# Mutating a minibinder against a bacterial four helix bundle protein

The binder covers a mostly helical surface of its target, a bacterial four helix bundle protein, where aromatic and small nonpolar side chains lie among charged ones. All structures and binding outcomes here come from computation, not measurement.

Target sequence: MGNYLSFEETPVWKKAHALILDIYKFTSKFPKEEQFALTSQLRRAAVSIEANIAESFGRFHFPDRLNFFYHARGSLEETKSHLLLSKDLGYLNQEDFGRLRSSAEQIGMDLNRVIATTRSKKDEQ

Starting binder: DKDDEEKENAEFPRLFAEGLIALVDGDRKKVAKILKKLKKLAKHNKGMKKMVKLFEELIEADAQ

The predicted pose of the binder on its target:
């Protein structure tokens, strides 16, 4: 049926959305000097995870969907890198970093599952 | 009909993605324009209405 009806109900999308909201919450406390640097870059990387997931569901061809899932995984790795930098700069304590990293790792596992499923459906065509 | 529904179903996720990128780019005019389009597409679709609300939540979070 329609590509739209399910993407917001998928575990990977829900987890990405929750991570984004957490990132906005934590980055609102970052130094103002970071507003157009680390804060904006971290928010952009995180939002791009969700944007690429949504884009994949707007595509009919499985290779196209796969490419956007791969881009989402790349944005997830960029997000992890910015989170680590935020911790090392003292903007996130170890406990908050650990929770955010764990959330990102769970998204990664879900992404790998949807990639595998999508690749399997591509091969059946 | 069928073609219109398929076009709208493909358009909504793409437009939602574009809206997210416009938001983090700080393009307030484009965000407003896209939100208006998303609302029009969502008029008779509960799932799309839910997504519009989630986009509005992000707009509010970004405004702080």
């Amino acid at each position: 049926m329609g590509n739209y009806l399910s993407f917001e109900e998928t575990p990977v999308w829900k987890k990405a959305h929750a991570l984004i909201l957490d990132i906005y919450k934590f980055t609102s406390k970052f130094p103002k000097e970071e507003q157009f640097a680390l804060t904006s870059q971290l928010r952009r990387a995180a939002v791009s995870i969700e944007a690429n997931i949504a884009e994949s569901f707007g595509r009919f061809h499985f290779p196209d969907r796969l490419n956007f899932f791969y881009h989402a995984r790349g944005s997830l790795e960029e997000t992890k890198s910015h989170l680590l930098l935020s911790k090392d700069l003292g903007y996130l304590n170890q406990e908050d970093f650990g929770r955010l990293r764990s959330s990102a790792e769970q998204i990664g596992m879900d992404l790998n599952r949807v990639i595998a499923t999508t690749r399997s459906k591509k091969d059946e065509q | 009909d069928k073609d219109d529904e398929e076009k709208e179903n493909a358009e909504f996720p793409r437009l939602f993605a574009e809206g997210l990128i416009a938001l983090v780019d700080g393009d307030r005019k484009k965000v407003a324009k896209i939100l208006k389009k998303l609302k029009k597409l969502a008029k008779h679709n509960k799932g799309m209405k839910k997504m519009v609300k989630l986009f509005e939540e992000l707009i509010e979070a970004d405004a702080q």

The 64-residue binder meets this surface with helices 1 and 3. Each design mutates the parent sequence, meaning the best binder so far. Residues belong to the binder unless marked as the target's.

## L20I

L20, in helix 1, rests against target V47, E50 and A51. How does L20I fare compared with the parent sequence?

Result: It is predicted to fare far worse. No reliable binding arrangement emerges. Isoleucine is equally large but branches nearer the backbone, so shape probably matters here.

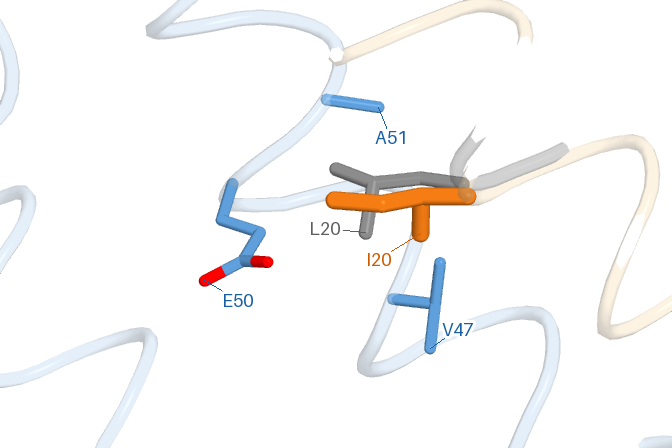
L20I beside target V47, E50 and A51, with the old side chain gray, the new one orange and target residues blue. Only one of the repeated predictions is pictured each time, with dashes for its possible hydrogen bonds; the text follows the consensus of the predictions, so the two can differ.

## D62H

D62, in helix 3, touches and hydrogen-bonds to target Y24. Is D62H worth pursuing?

Result: Yes, it is predicted to bind better and is carried forward. Histidine keeps both interactions, and its ring may suit tyrosine better than a carboxylate does. Helix 1 also gains contacts with target G58 and E55, while F12 and P13 leave target Y4.

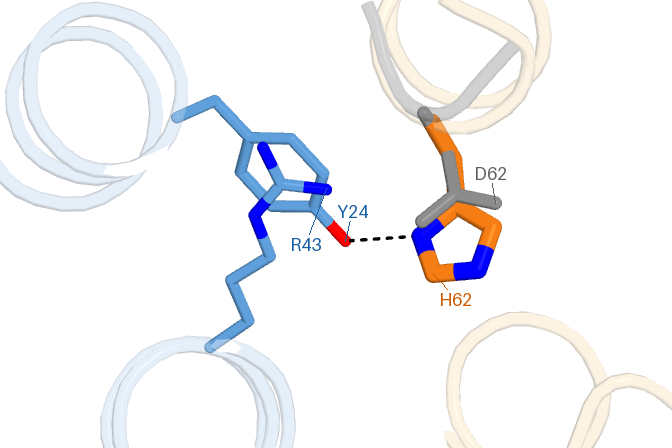
D62H with target Y24 and R43.

## A17F

A17, in helix 1, sits against target A51 and E55. How does A17F rate as a modification?

Result: Very harmful, by prediction. The binder finds no convincing placement, probably because a phenyl ring cannot fit where a methyl group sits.

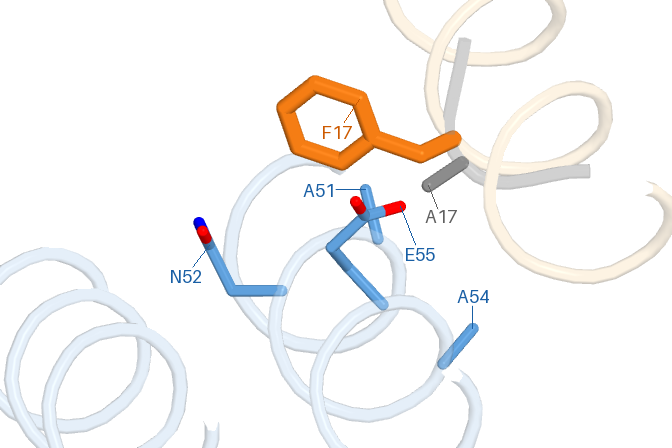
A17F with target A51, N52, A54 and E55.

## E5K+D25M+M48E

D25 (helix 1) forms a salt bridge with target R44, while E5 (helix 1) and M48 (helix 3) have no lasting target contact. Is E5K+D25M+M48E a stronger binder than the parent sequence?

Result: No, it is modelled as weaker. None of the new side chains engages the target steadily. The lost salt bridge is a plausible cause, though D25M is not tested alone.

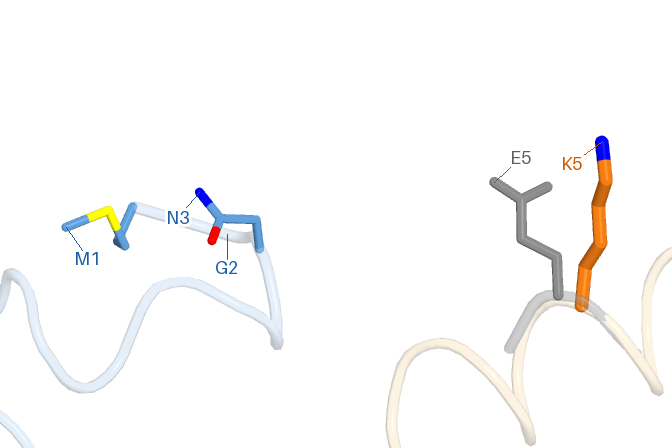
E5K with target M1, G2 and N3.

## K7Q+A10I+F12I

In helix 1, A10 contacts target F60, K7 grazes it, and F12 grazes target F7. How does K7Q+A10I+F12I fare?

Result: It fares worse in the prediction. I10 reaches target G58 as well as F60, but Q7 and I12 make no steady contact, and M51 loses target W13. No single mutation can be blamed.

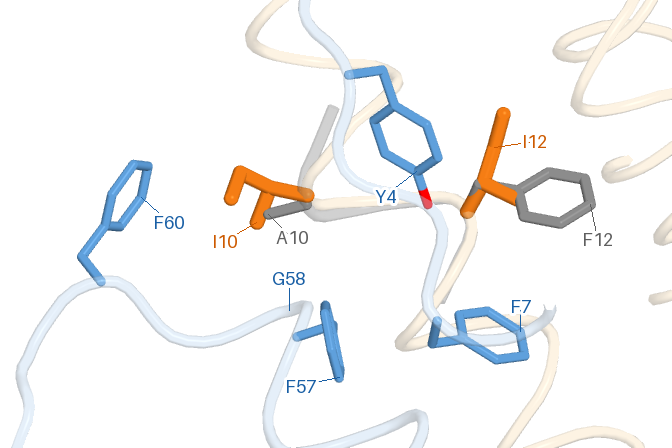
A10I and F12I with target Y4, F7, F57, G58 and F60.

## E5V

E5, early in helix 1, has no consistent partner on the target. Is E5V worth pursuing?

Result: Not for binding, which is predicted to be about unchanged, so the parent sequence stays. Valine reaches target F60, but this contact apparently adds little.

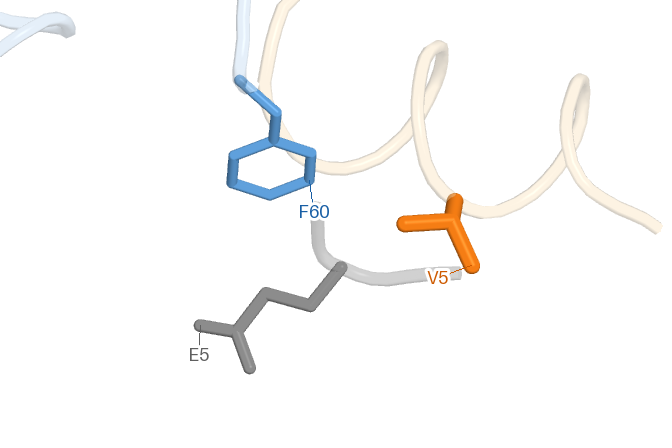
E5V near target F60, with the old binder superimposed on the new pose.

## E6K

E6, in helix 1, lies against target F60. How does E6K rate?

Result: Neutral, according to the prediction, and it is not kept. Lysine also lies against target F60, suggesting that this contact depends little on charge.

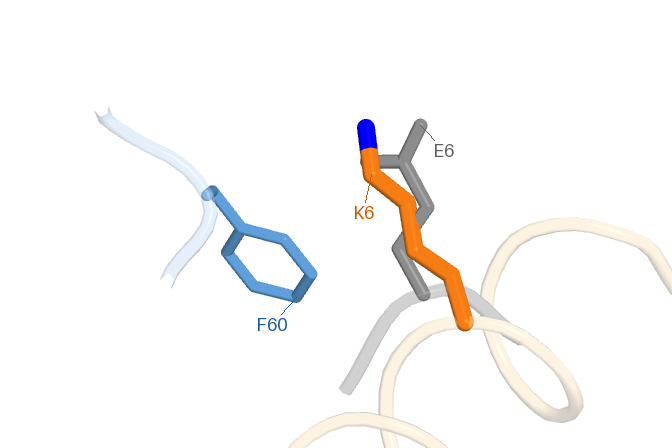
E6K with target F60.

## A61G

A61, in helix 3, touches target Y24. Does A61G make a stronger binder?

Result: No, computed binding is weaker. Glycine only brushes target Y24, and L58 loses that ring too, although E6 gains a hydrogen bond to target H61. Removing the methyl group probably costs both packing and helix stability.

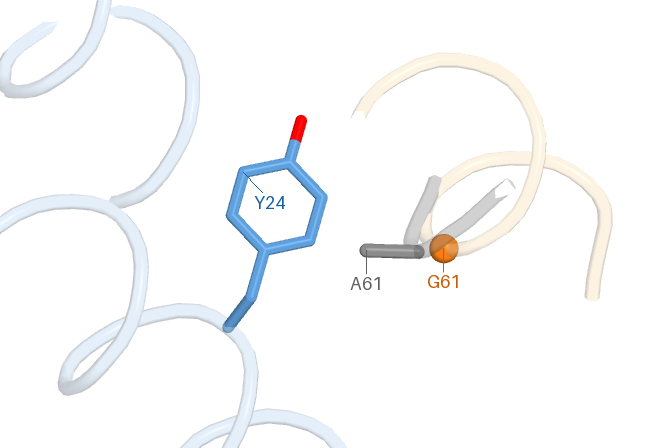
A61G with target Y24.

## V24D

V24, in helix 1, nestles against target R44 and V47. How does V24D fare?

Result: It is predicted to fare far worse, with no dependable bound structure. Despite the nearby arginine, burying a charge at this packing position is probably costly.

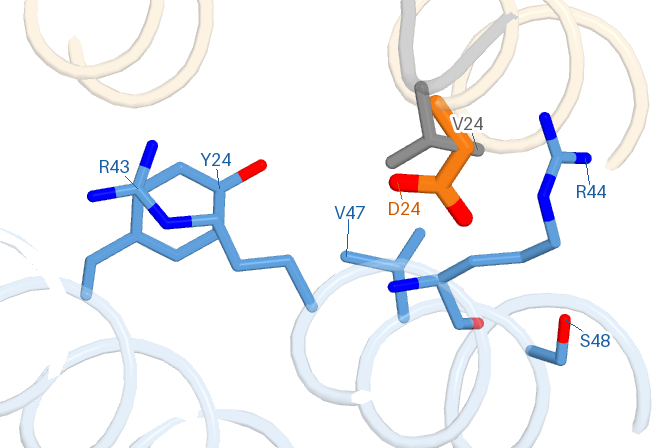
V24D, laid onto the earlier design's pose, with target Y24, R43, R44, V47 and S48.

## L58I

L58, in helix 3, contacts target I20 and Y24. Is L58I worth pursuing?

Result: Not for predicted binding, which stays about level, so the parent sequence stands. Isoleucine keeps target I20 and exchanges target Y24 for H17, to which the binder's E57 now hydrogen-bonds. The gains and losses may cancel.

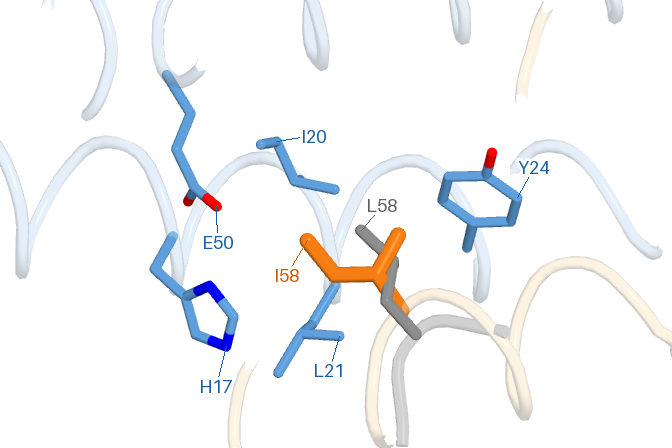
L58I with target H17, I20, L21, Y24 and E50.

## A10I+A17G+L54Y

In helix 1, A10 meets target F60 and A17 meets target A51 and E55. In helix 3, L54 meets target W13. How does A10I+A17G+L54Y rate?

Result: Harmful, as modelled. I10 adds target G58, and Y54 trades target W13 for H17 and a hydrogen bond to target E50. G17 only skims the surface, and F16 also loses target W13. Looser central packing may outweigh the gains, but the individual effects are unresolved.

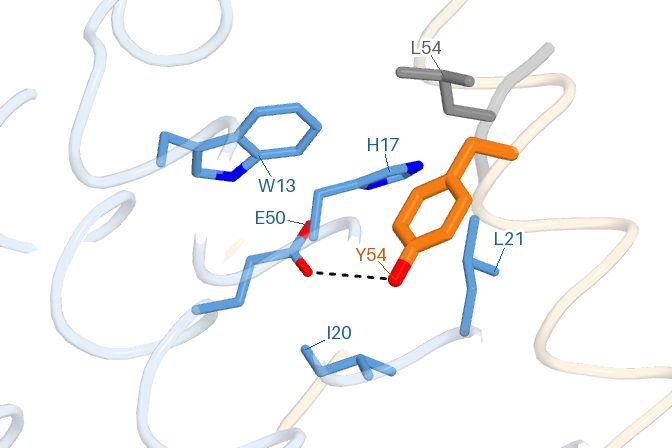
L54Y with target W13, H17, I20, L21 and E50.

## I21R

I21, in helix 1, leans on target A51. Is the I21R design a stronger binder than the parent sequence?

Result: Yes, it is predicted to be stronger and becomes the parent sequence. Arginine retains target A51, hydrogen-bonds to target N52 and forms a salt bridge with target E55. Its long stem seems to preserve packing while its charged tip reaches polar partners.

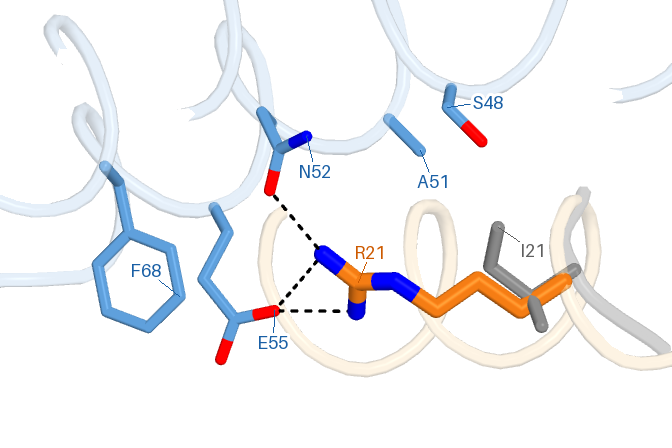
I21R with target S48, A51, N52, E55 and F68.

## H62F

H62, in helix 3, both packs against and hydrogen-bonds to target Y24. How does H62F fare?

Result: It fares far worse in the model. Phenylalanine touches target Y24 and V47 but cannot form the hydrogen bond. L20 also loses target V47, and V24 its backbone hydrogen bond to target R44. A polar group, which aspartate and histidine share, seems important here.

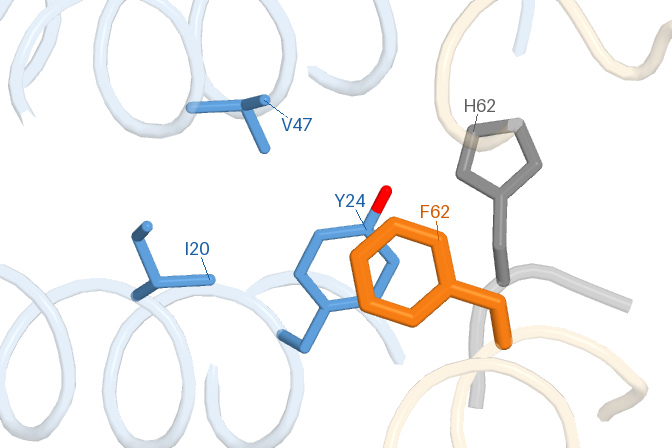
H62F with target I20, Y24 and V47.

## E8W+F12L+L54M

In helix 1, E8 has no steady partner and F12 touches target Y4. L54, in helix 3, touches target W13. Is E8W+F12L+L54M worth pursuing?

Result: No, it is expected to bind worse. W8 picks up target Y4 as L12 and P13 lose it, and M54 adds target H17 while M51 loses target W13. These exchanges point to no clear cause.

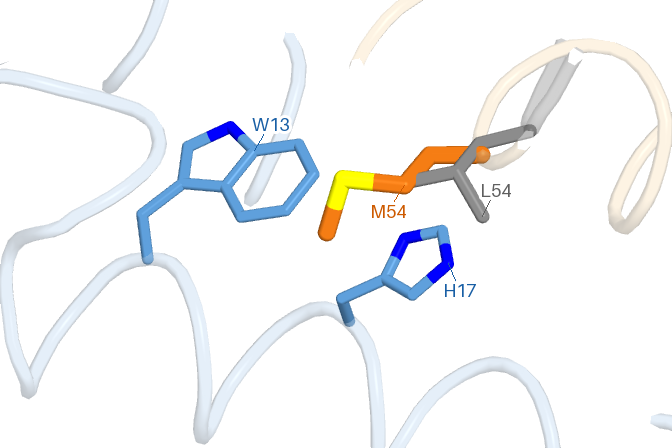
L54M with target W13 and H17.

## P13F+E57Q+L58I

P13, in helix 1, contacts target Y4, F7, F57 and G58. In helix 3, E57 lacks a steady contact and L58 meets target I20 and Y24. How does P13F+E57Q+L58I rate?

Result: Beneficial, by prediction, and all three are carried forward. The binder shifts, with F13 against target F7, F57 and G58, and R14 hydrogen-bonded to the backbone of target G58. Q57 hydrogen-bonds to target H17, and I58 touches target H17 and I20. Phenylalanine plausibly suits the aromatic patch and the helix better than proline. L58I alone is about neutral in an earlier parent sequence, but the credit here belongs to the combination.

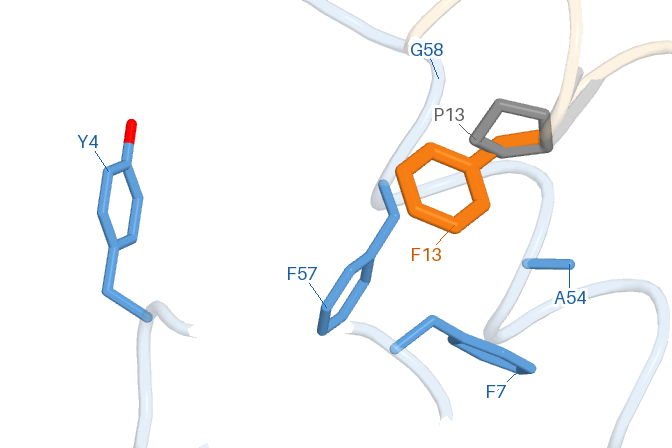
P13F with target Y4, F7, A54, F57 and G58.

## V24T

V24, in helix 1, contacts target R44 and V47, with a backbone hydrogen bond to the arginine. Does V24T make a stronger binder?

Result: No, predicted binding is about equivalent, and valine stays. Threonine keeps the same interactions, probably because, unlike aspartate, it is uncharged and shaped like valine.

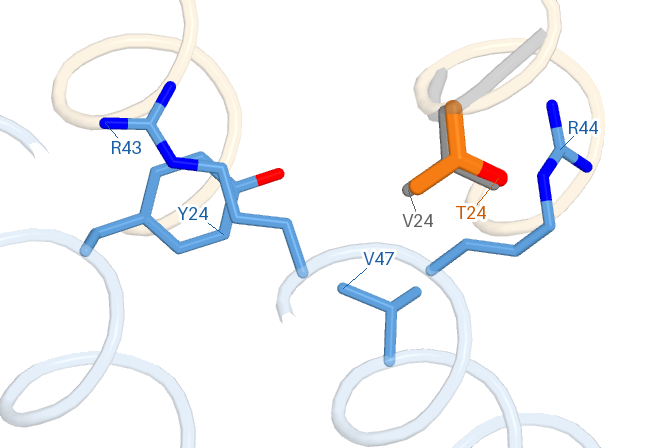
V24T with target Y24, R43, R44 and V47.

## N9D+G19A+M51F

N9 and G19, in helix 1, make no lasting target contact. M51, in helix 3, lies on target F7 and W13. How does N9D+G19A+M51F fare?

Result: It is modelled to fare about equally and is not adopted. D9 reaches target Y4, A19 remains unengaged, and F51 keeps target W13 while swapping target F7 for M1. The trade may be roughly even.

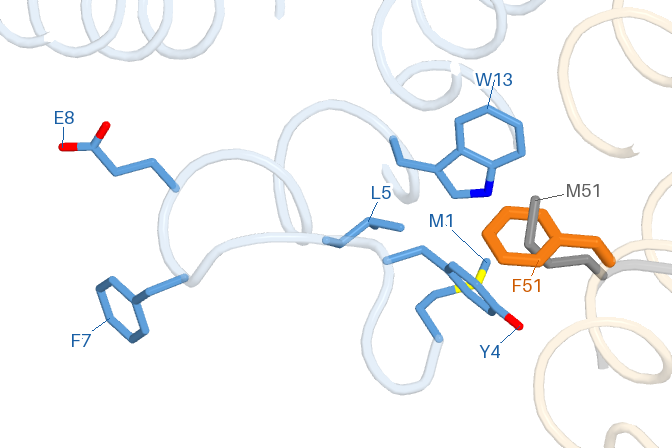
M51F with target M1, Y4, L5, F7, E8 and W13.

## A10R+F13Y+A17P

Along helix 1, A10 touches target G58 and F60, F13 touches target F7, F57 and G58, and A17 touches target A51 and E55. Is A10R+F13Y+A17P worth pursuing?

Result: No, it is predicted to bind worse. R10 merely brushes target F60, Y13 loses target F57, and R14 loses target G58. P17 adds target A54 but may distort the helix. Any of the three could contribute.

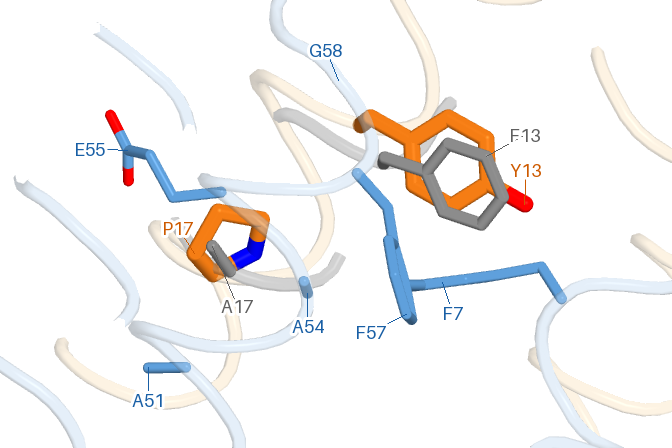
F13Y and A17P with target F7, A51, A54, E55, F57 and G58.

## E6M+G47R+Q57W

E6, in helix 1, grazes target F60. In helix 3, G47 grazes target E8 and Q57 hydrogen-bonds to target H17. How does E6M+G47R+Q57W rate?

Result: Very harmful, as computed. M6 settles on target F60, and R47 hydrogen-bonds to target S6 and forms salt bridges with target E8 and E9. W57 touches target L21 but loses the bond to target H17. That loss may matter, though the contacts do not explain so large a drop.

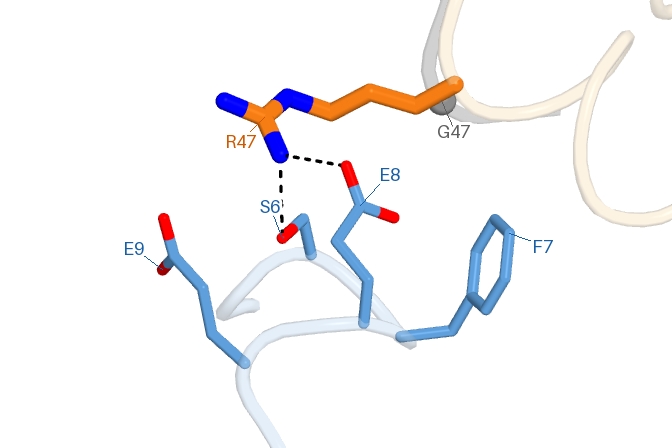
G47R with target S6, F7, E8 and E9.

## What does this target want from a binder?

The best design carries P13F+I21R+E57Q+L58I+D62H. It is predicted to bind far better than the starting binder, through a confidently modelled interface.

Final sequence: DKDDEEKENAEFFRLFAEGLRALVDGDRKKVAKILKKLKKLAKHNKGMKKMVKLFEQIIEAHAQ

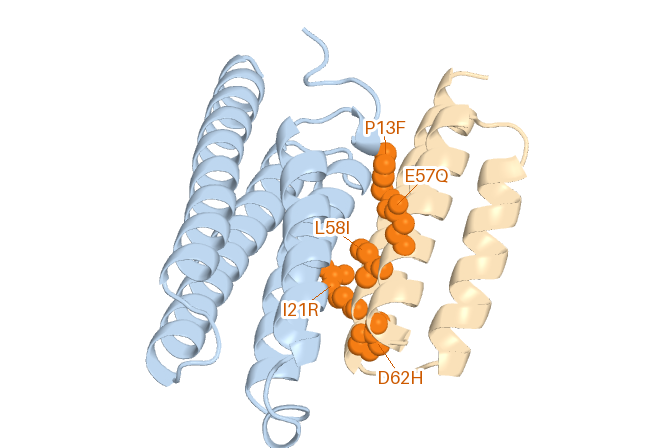
The final complex, target pale blue and binder pale orange, with side chains that differ from the start as orange spheres.

On helix 1, the predictions favor a close fit around target V47 and A51: alanine at 17, leucine at 20, and valine or threonine at 24. They favor arginine at 21, reaching target N52 and E55. With support only from combined mutations, they also favor phenylalanine at 13 against target F7 and F57, and D25 paired with target R44.

On helix 3, the predictions favor histidine at 62, which both packs against and hydrogen-bonds to target Y24, with alanine beside it at 61. The best design covers target W13, H17 and I20 with nonpolar side chains at 51, 54 and 58, while Q57 hydrogen-bonds to target H17.

The predictions argue against bulk at 17, isoleucine at 20, aspartate at 24, glycine at 61 and a purely nonpolar ring at 62. Single mutations at 5 and 6 make little predicted difference, and extra contacts, even salt bridges, do not guarantee a better design.